# Mutating an antibody Fv against DNA gyrase subunit A

The starting design is an antibody Fv whose loops rest against a largely helical surface of DNA gyrase subunit A from Micrococcaceae. Every structure and every effect on binding described here is computed by a model, not measured.

Target, possibly a single domain of the protein: MHESELQTKQEMMILEALVQAIDRREEVFDAIGSSENLDEANLRVSQLLGVGENCGRAVLDMQARRFTRDQRQILALHLEELRSKLSRAQ

Starting design: VH: QVQLVQSGAEVKKPGASVKVSCKASGYTFTSYNMNWVRQAPGQGLEWMGNINPGNGNTNYNEKFKNRVTMTRDTSTSTVYMELSSLRSEDTAVYYCARSGFVGFDYWGQGTLVTVSS VL: DIVMTQSPDSLAVSLGERATINCKSSQSLYLLVNDKNYLTWYQQKPGQPPKLLIYWASTRHSGVPDRFSGSGSGTDFTLTISSLQAEDVAVYYCQNLGVDNSTFGGGTKVEIK

The prefixes H: and L: mark the binder's heavy and light chains, and unprefixed residues belong to the target. Numbering runs sequentially along each chain rather than following an antibody scheme.

In CDR-H3, H:Phe101 lies against Leu38, Asp39, Asn42, Arg57, Leu60 and Asp61. H:Arg98 forms a salt bridge with Asp39, while H:Asn33 and H:Ser99 hydrogen-bond to Glu53. CDR-L1 sets L:Leu31 against Ile14 and L:Val33 against Leu18, Arg66 and Leu75, and CDR-L3 meets Gln10 through L:Val99. Each round mutates the best design so far, called the incumbent.

1. What does H:p.Val102Leu do in CDR-H3? Predicted affinity increases, and the mutant becomes the incumbent. Neither side chain keeps a steady hold on the target, and hydrogen bonds from H:Ser31 to Glu40 and from L:Gln27 to the Gln7 backbone disappear. The contacts do not explain the gain, though the larger leucine might help support the loop carrying H:Phe101.

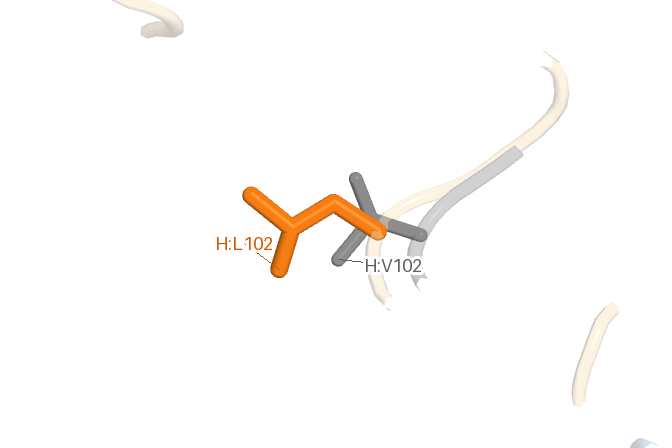
H:p.Val102Leu is shown with the old side chain gray and the new one orange; target residues, blue in close-ups, are too distant to appear here. The close-ups each come from a single predicted structure, whose polar contacts are dashed; a bond that most other predictions lack is treated as absent in the text.

2. How does L:p.Asn101Pro fare in CDR-L3? It ranks better and is kept. The asparagine only grazes Asn54, and the proline has no lasting target contact. However, neighboring L:Asp100 gains a hydrogen bond to Asn54, and H:Asn33 settles against Glu53. Proline restricts the backbone, so it may favor a useful loop shape.

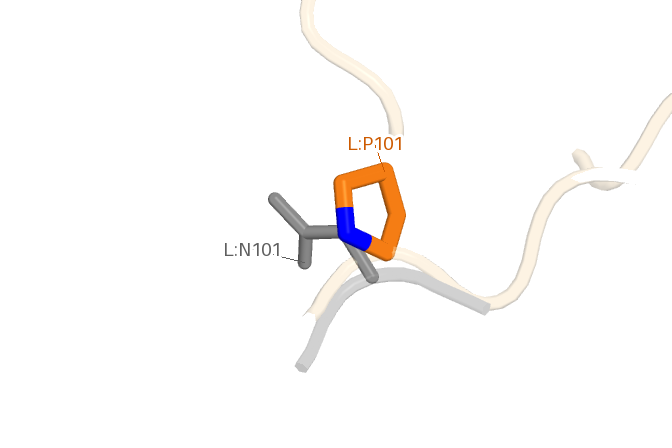
L:p.Asn101Pro is shown with no target residue near enough to draw.

3. What follows from L:p.Gly98Asn in the same loop? Predicted affinity is about the same, so the incumbent stays. Glycine brushes Ile14 and Asn54, whereas asparagine bonds to Asn54 through its backbone, and L:Leu31 picks up contact with Ala58. Meanwhile Asn54 loses its hydrogen bonds with L:Val99, L:Asp100 and L:Ser102. The gains and losses appear to cancel.

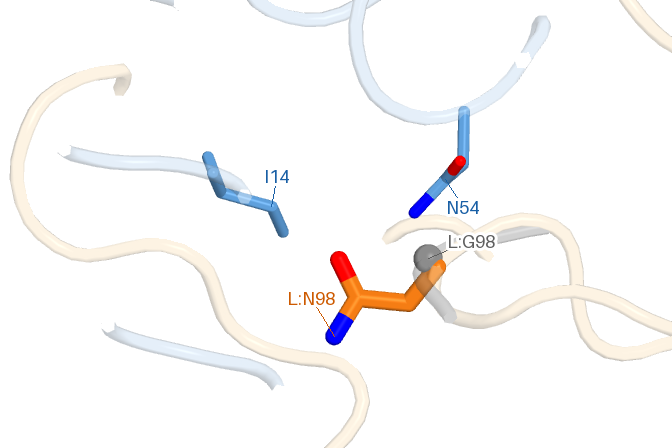
L:p.Gly98Asn is shown with Ile14 and Asn54.

4. What happens when H:p.Asn52Thr, L:p.Gly98Tyr and L:p.Val99Thr come together? The result is a better predicted binder, and all three carry forward. L:Tyr98 rests against Gln10 and Ile14 and makes a backbone hydrogen bond to Asn54, which loses its bonds with L:Asp100 and L:Ser102. L:Thr99 retains valine's contact with Gln10. H:Thr52 touches Leu43 more lightly than the asparagine it replaces, while H:Asn33 gains contact there. An aromatic ring covering hydrophobic Ile14 is a plausible benefit, but no mutation is isolated.

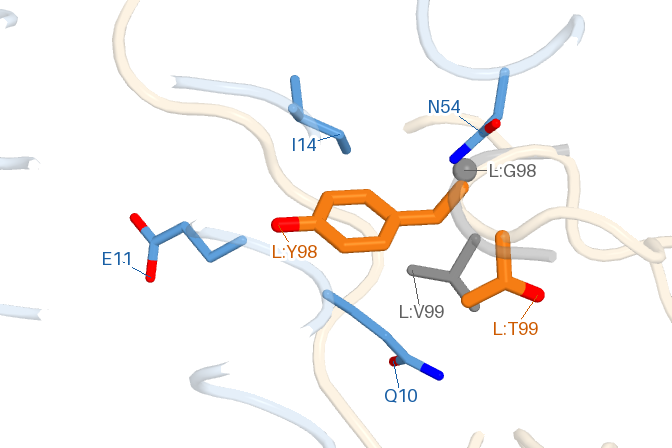
L:p.Gly98Tyr and L:p.Val99Thr are shown with Gln10, Glu11, Ile14 and Asn54.

5. How does the design respond to H:p.Thr58Ala in CDR-H2? Its rank hardly moves, and the mutation is dropped. Neither residue engages the target steadily, which suggests that threonine's hydroxyl contributes little to this interface.

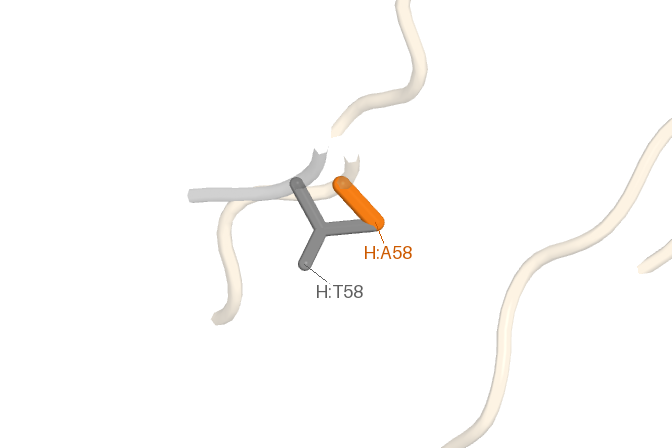
H:p.Thr58Ala is shown with no target residue in range.

6. What is the effect of L:p.Leu32Ser in CDR-L1? Predicted affinity holds level, and the incumbent remains. Leucine has no persistent target contact, and the smaller, polar serine merely skims Arg66. A salt bridge appears between L:Lys36 and Asp61, showing that an added interaction need not improve the ranking.

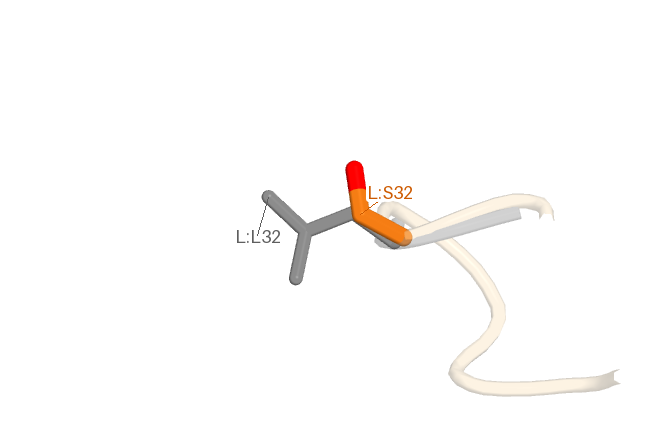
L:p.Leu32Ser is shown with no target residue close enough to include.

7. Where do H:p.Thr52Ile, L:p.Ser28Arg and L:p.Tyr98Asn leave the design? It ranks worse and is set aside. L:Arg28 turns serine's faint contact with Gln7 into packing and a backbone hydrogen bond, and adds a salt bridge to Glu11. H:Ile52, like threonine, scarcely reaches Leu43 and Gln47. L:Asn98 keeps the backbone bond to Asn54 but gives up tyrosine's contacts with Gln10 and Ile14. Losing the ring may outweigh the new salt bridge, consistent with rounds 3 and 4, although contacts also vanish at H:Asn33, L:Gln27 and L:Asp100.

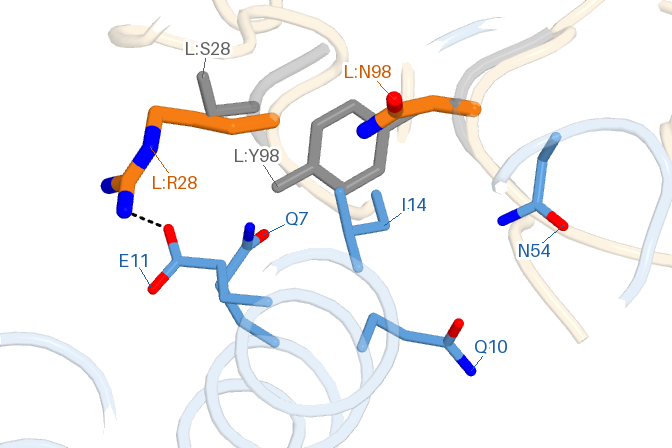
L:p.Tyr98Asn and L:p.Ser28Arg are shown with Gln7, Gln10, Glu11, Ile14 and Asn54.

8. What does H:p.Ser31Arg bring to CDR-H1? By the model, the design is about as likely to bind as before, so serine stays. Both residues lie against Glu40, and arginine adds a salt bridge to it. Its positive charge also comes close to Arg44, so repulsion may offset the attraction.

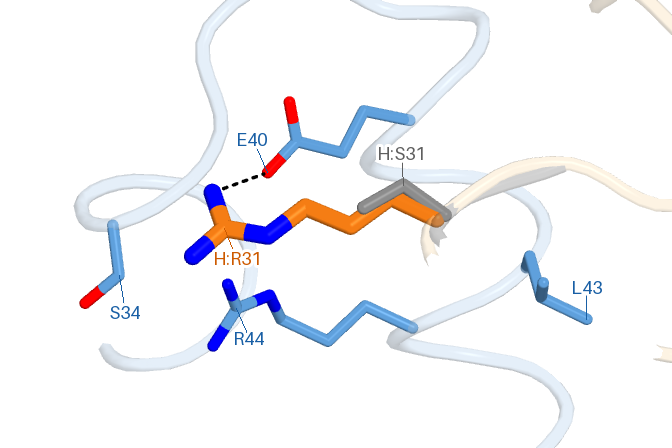
H:p.Ser31Arg is shown with Ser34, Glu40, Leu43 and Arg44.

9. How do H:p.Thr58Ala and L:p.Leu32Ser behave as a pair? They rank alongside the incumbent and are not adopted. Neither position holds a stable target contact before or after, and combining these individually neutral mutations reveals no cooperation.

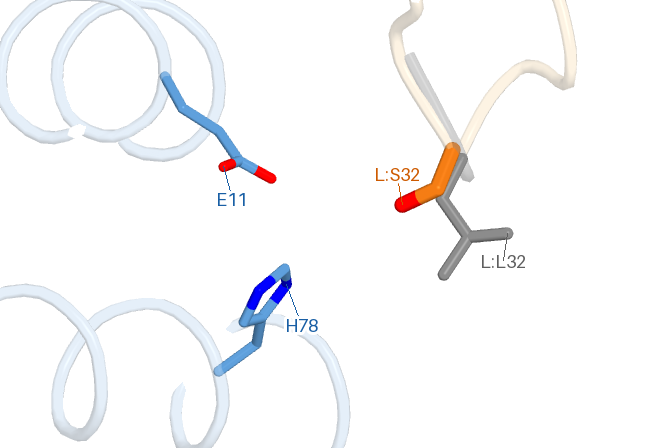
L:p.Leu32Ser is shown with Glu11 and His78.

10. What comes of H:p.Asn57Glu, L:p.Val33Leu and L:p.Thr99Asp? Predicted affinity decreases, and the incumbent stands. L:Leu33 preserves valine's contacts and adds Met62, while L:Asp99 stays against Gln10 and gains a hydrogen bond to it. H:Glu57, like asparagine, finds no steady partner. Apart from H:Tyr32 leaving Glu40, the contacts offer little explanation. Two added negative charges may be costly against a site rich in acidic residues, but the mutations are not tested separately.

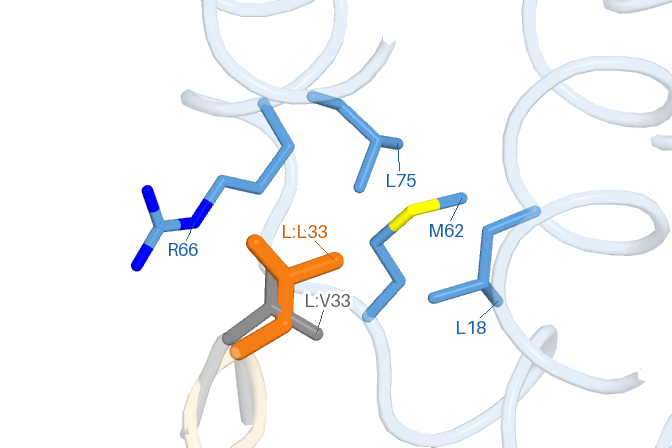
L:p.Val33Leu is shown with Leu18, Met62, Arg66 and Leu75.

11. How does L:p.Val33Asp compare with the incumbent? It is a poorer predicted binder and is discarded. Valine nestles against Leu18, Arg66 and Leu75, with a backbone hydrogen bond to Arg66. Aspartate forms a salt bridge with Arg66 and touches Leu15 and Leu75, but loses Leu18 and the backbone bond, and sits near negatively charged Glu11. Placing a carboxylate among leucines probably costs more than the salt bridge repays.

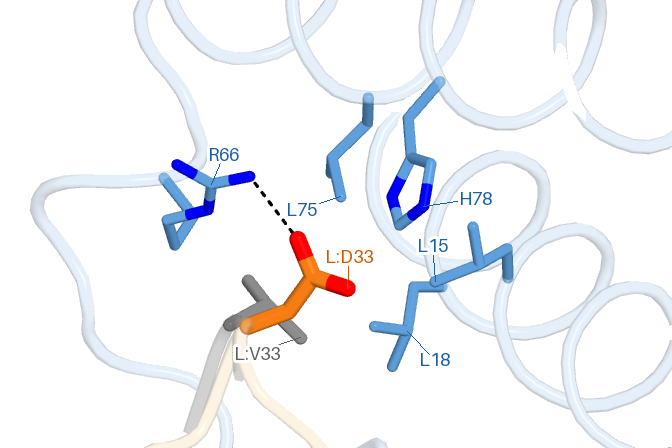
L:p.Val33Asp is shown with Leu15, Leu18, Arg66, Leu75 and His78.

12. What results from H:p.Asn50Pro, L:p.Leu97Ala and L:p.Asp100Glu? The model finds this design less likely to bind, so none is kept. H:Pro50 loses a glancing contact with Glu53. L:Ala97 retains the backbone bond to Arg57 but lacks leucine's packing against it, and H:Gly100 loses its own backbone bond to that arginine. L:Glu100 only brushes Gly52, Glu53 and Asn54, where aspartate rests on Asn54. A looser grip around Arg57 could be responsible, as could backbone strain from proline or the longer acid.

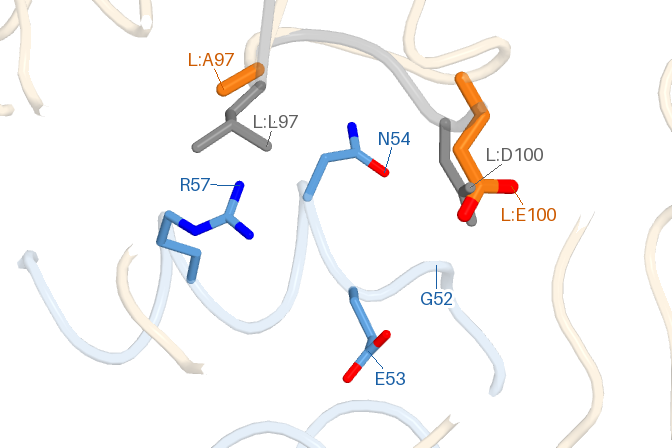
L:p.Asp100Glu and L:p.Leu97Ala are shown with Gly52, Glu53, Asn54 and Arg57.

13. What about L:p.Thr99Ile with L:p.Asp100Glu? The pair ranks worse, leaving the incumbent in place. Isoleucine extends threonine's contact from Gln10 to Met13 and Ile14. Glutamate lies against Gly52 as well as Asn54, but brings its charge close to Glu53. That repulsion may matter, along with packing lost at H:Tyr32, H:Asn33 and L:Gln27. Both designs containing L:Glu100 fall behind, although neither tests it alone.

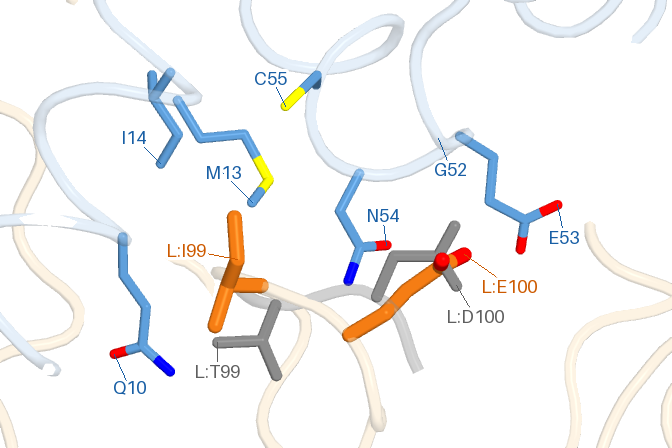
L:p.Asp100Glu and L:p.Thr99Ile are shown with Gln10, Met13, Ile14 and Gly52 through Cys55.

14. What happens with H:p.Asp105Ser and L:p.Leu32Ser? Predicted affinity increases, and both enter the incumbent. H:Asp105 sits near the like charge of Asp39, whereas neutral serine makes no steady target contact. The salt bridge from H:Arg98 to Asp39 returns, and H:Phe101 trades packing against Asp39 for Asp61. L:Ser32 only grazes Glu11 and His78. Since that mutation changes little in rounds 6 and 9, relief of repulsion in the heavy chain is the likelier cause.

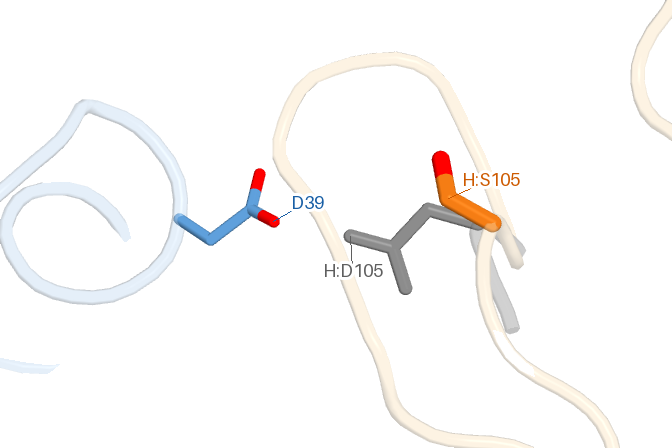
H:p.Asp105Ser is shown with Asp39.

15. How do H:p.Tyr32His, L:p.Gln27Gly and L:p.Thr99Ser fare together? The ranking is essentially unchanged, and the incumbent is retained. Histidine stays against Asp39 and Glu40 but loses tyrosine's hydrogen bond to Asn37. Glycine reduces glutamine's hold on Leu6 and Gln7 to a light touch on Gln7. Serine still meets Gln10, while L:Asp100 loses its packing against Asn54. These lost interactions seem dispensable, unless opposing effects mask one another.

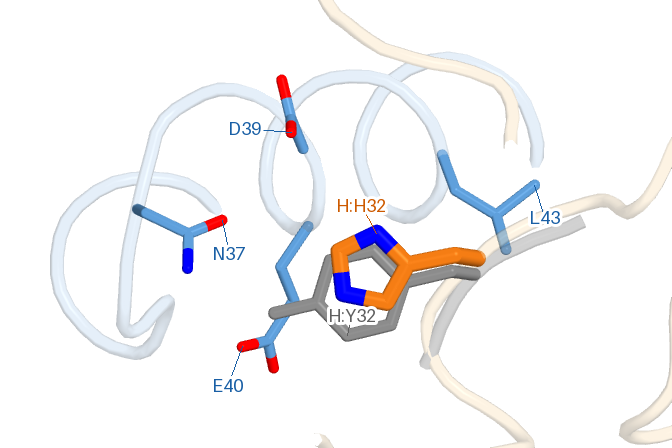
H:p.Tyr32His is shown with Asn37, Asp39, Glu40 and Leu43.

The best design overall comes from round 14. It ranks far better than the start, and its interface is confidently predicted. It carries H:p.Asn52Thr, H:p.Val102Leu, H:p.Asp105Ser, L:p.Leu32Ser, L:p.Gly98Tyr, L:p.Val99Thr and L:p.Asn101Pro.

Final design: VH: QVQLVQSGAEVKKPGASVKVSCKASGYTFTSYNMNWVRQAPGQGLEWMGNITPGNGNTNYNEKFKNRVTMTRDTSTSTVYMELSSLRSEDTAVYYCARSGFLGFSYWGQGTLVTVSS VL: DIVMTQSPDSLAVSLGERATINCKSSQSLYLSVNDKNYLTWYQQKPGQPPKLLIYWASTRHSGVPDRFSGSGSGTDFTLTISSLQAEDVAVYYCQNLYTDPSTFGGGTKVEIK

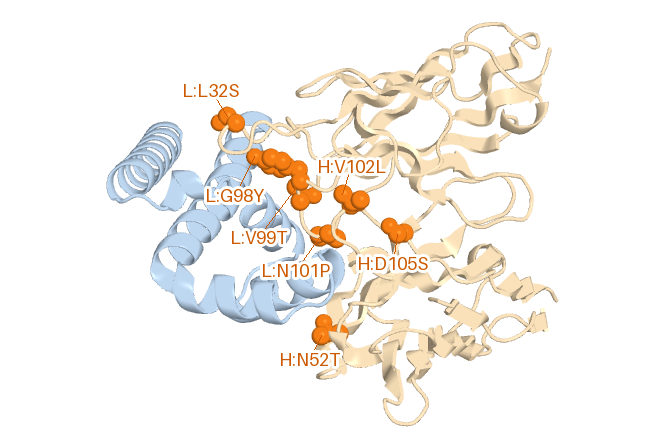
The final complex is shown with the target pale blue, the binder pale orange and the side chains that differ from the start as orange spheres.

What does this target want from a binder? The modelled interface centers on aromatic H:Phe101 among Leu38, Arg57, Leu60 and Asp61, with polar H:Asn33 and H:Ser99 bonding to Glu53 and positive H:Arg98 pairing with Asp39, though none of these is varied. L:Tyr38 and L:Leu97 also flank Arg57. Around that core, the predictions favor a compact hydrophobic residue at L:Val33 and, less certainly, an aromatic ring at L:Tyr98 and an uncharged side chain at H:Ser105. They also favor H:Leu102 and L:Pro101, perhaps for shaping their loops.

The predictions argue against placing acidic side chains near Asp39 or among the leucines beside Arg66, and more tentatively against extending one toward Glu53 or trimming L:Leu97. A new salt bridge alone does not ensure higher predicted affinity, so weigh it against neighboring charges and the packing it displaces.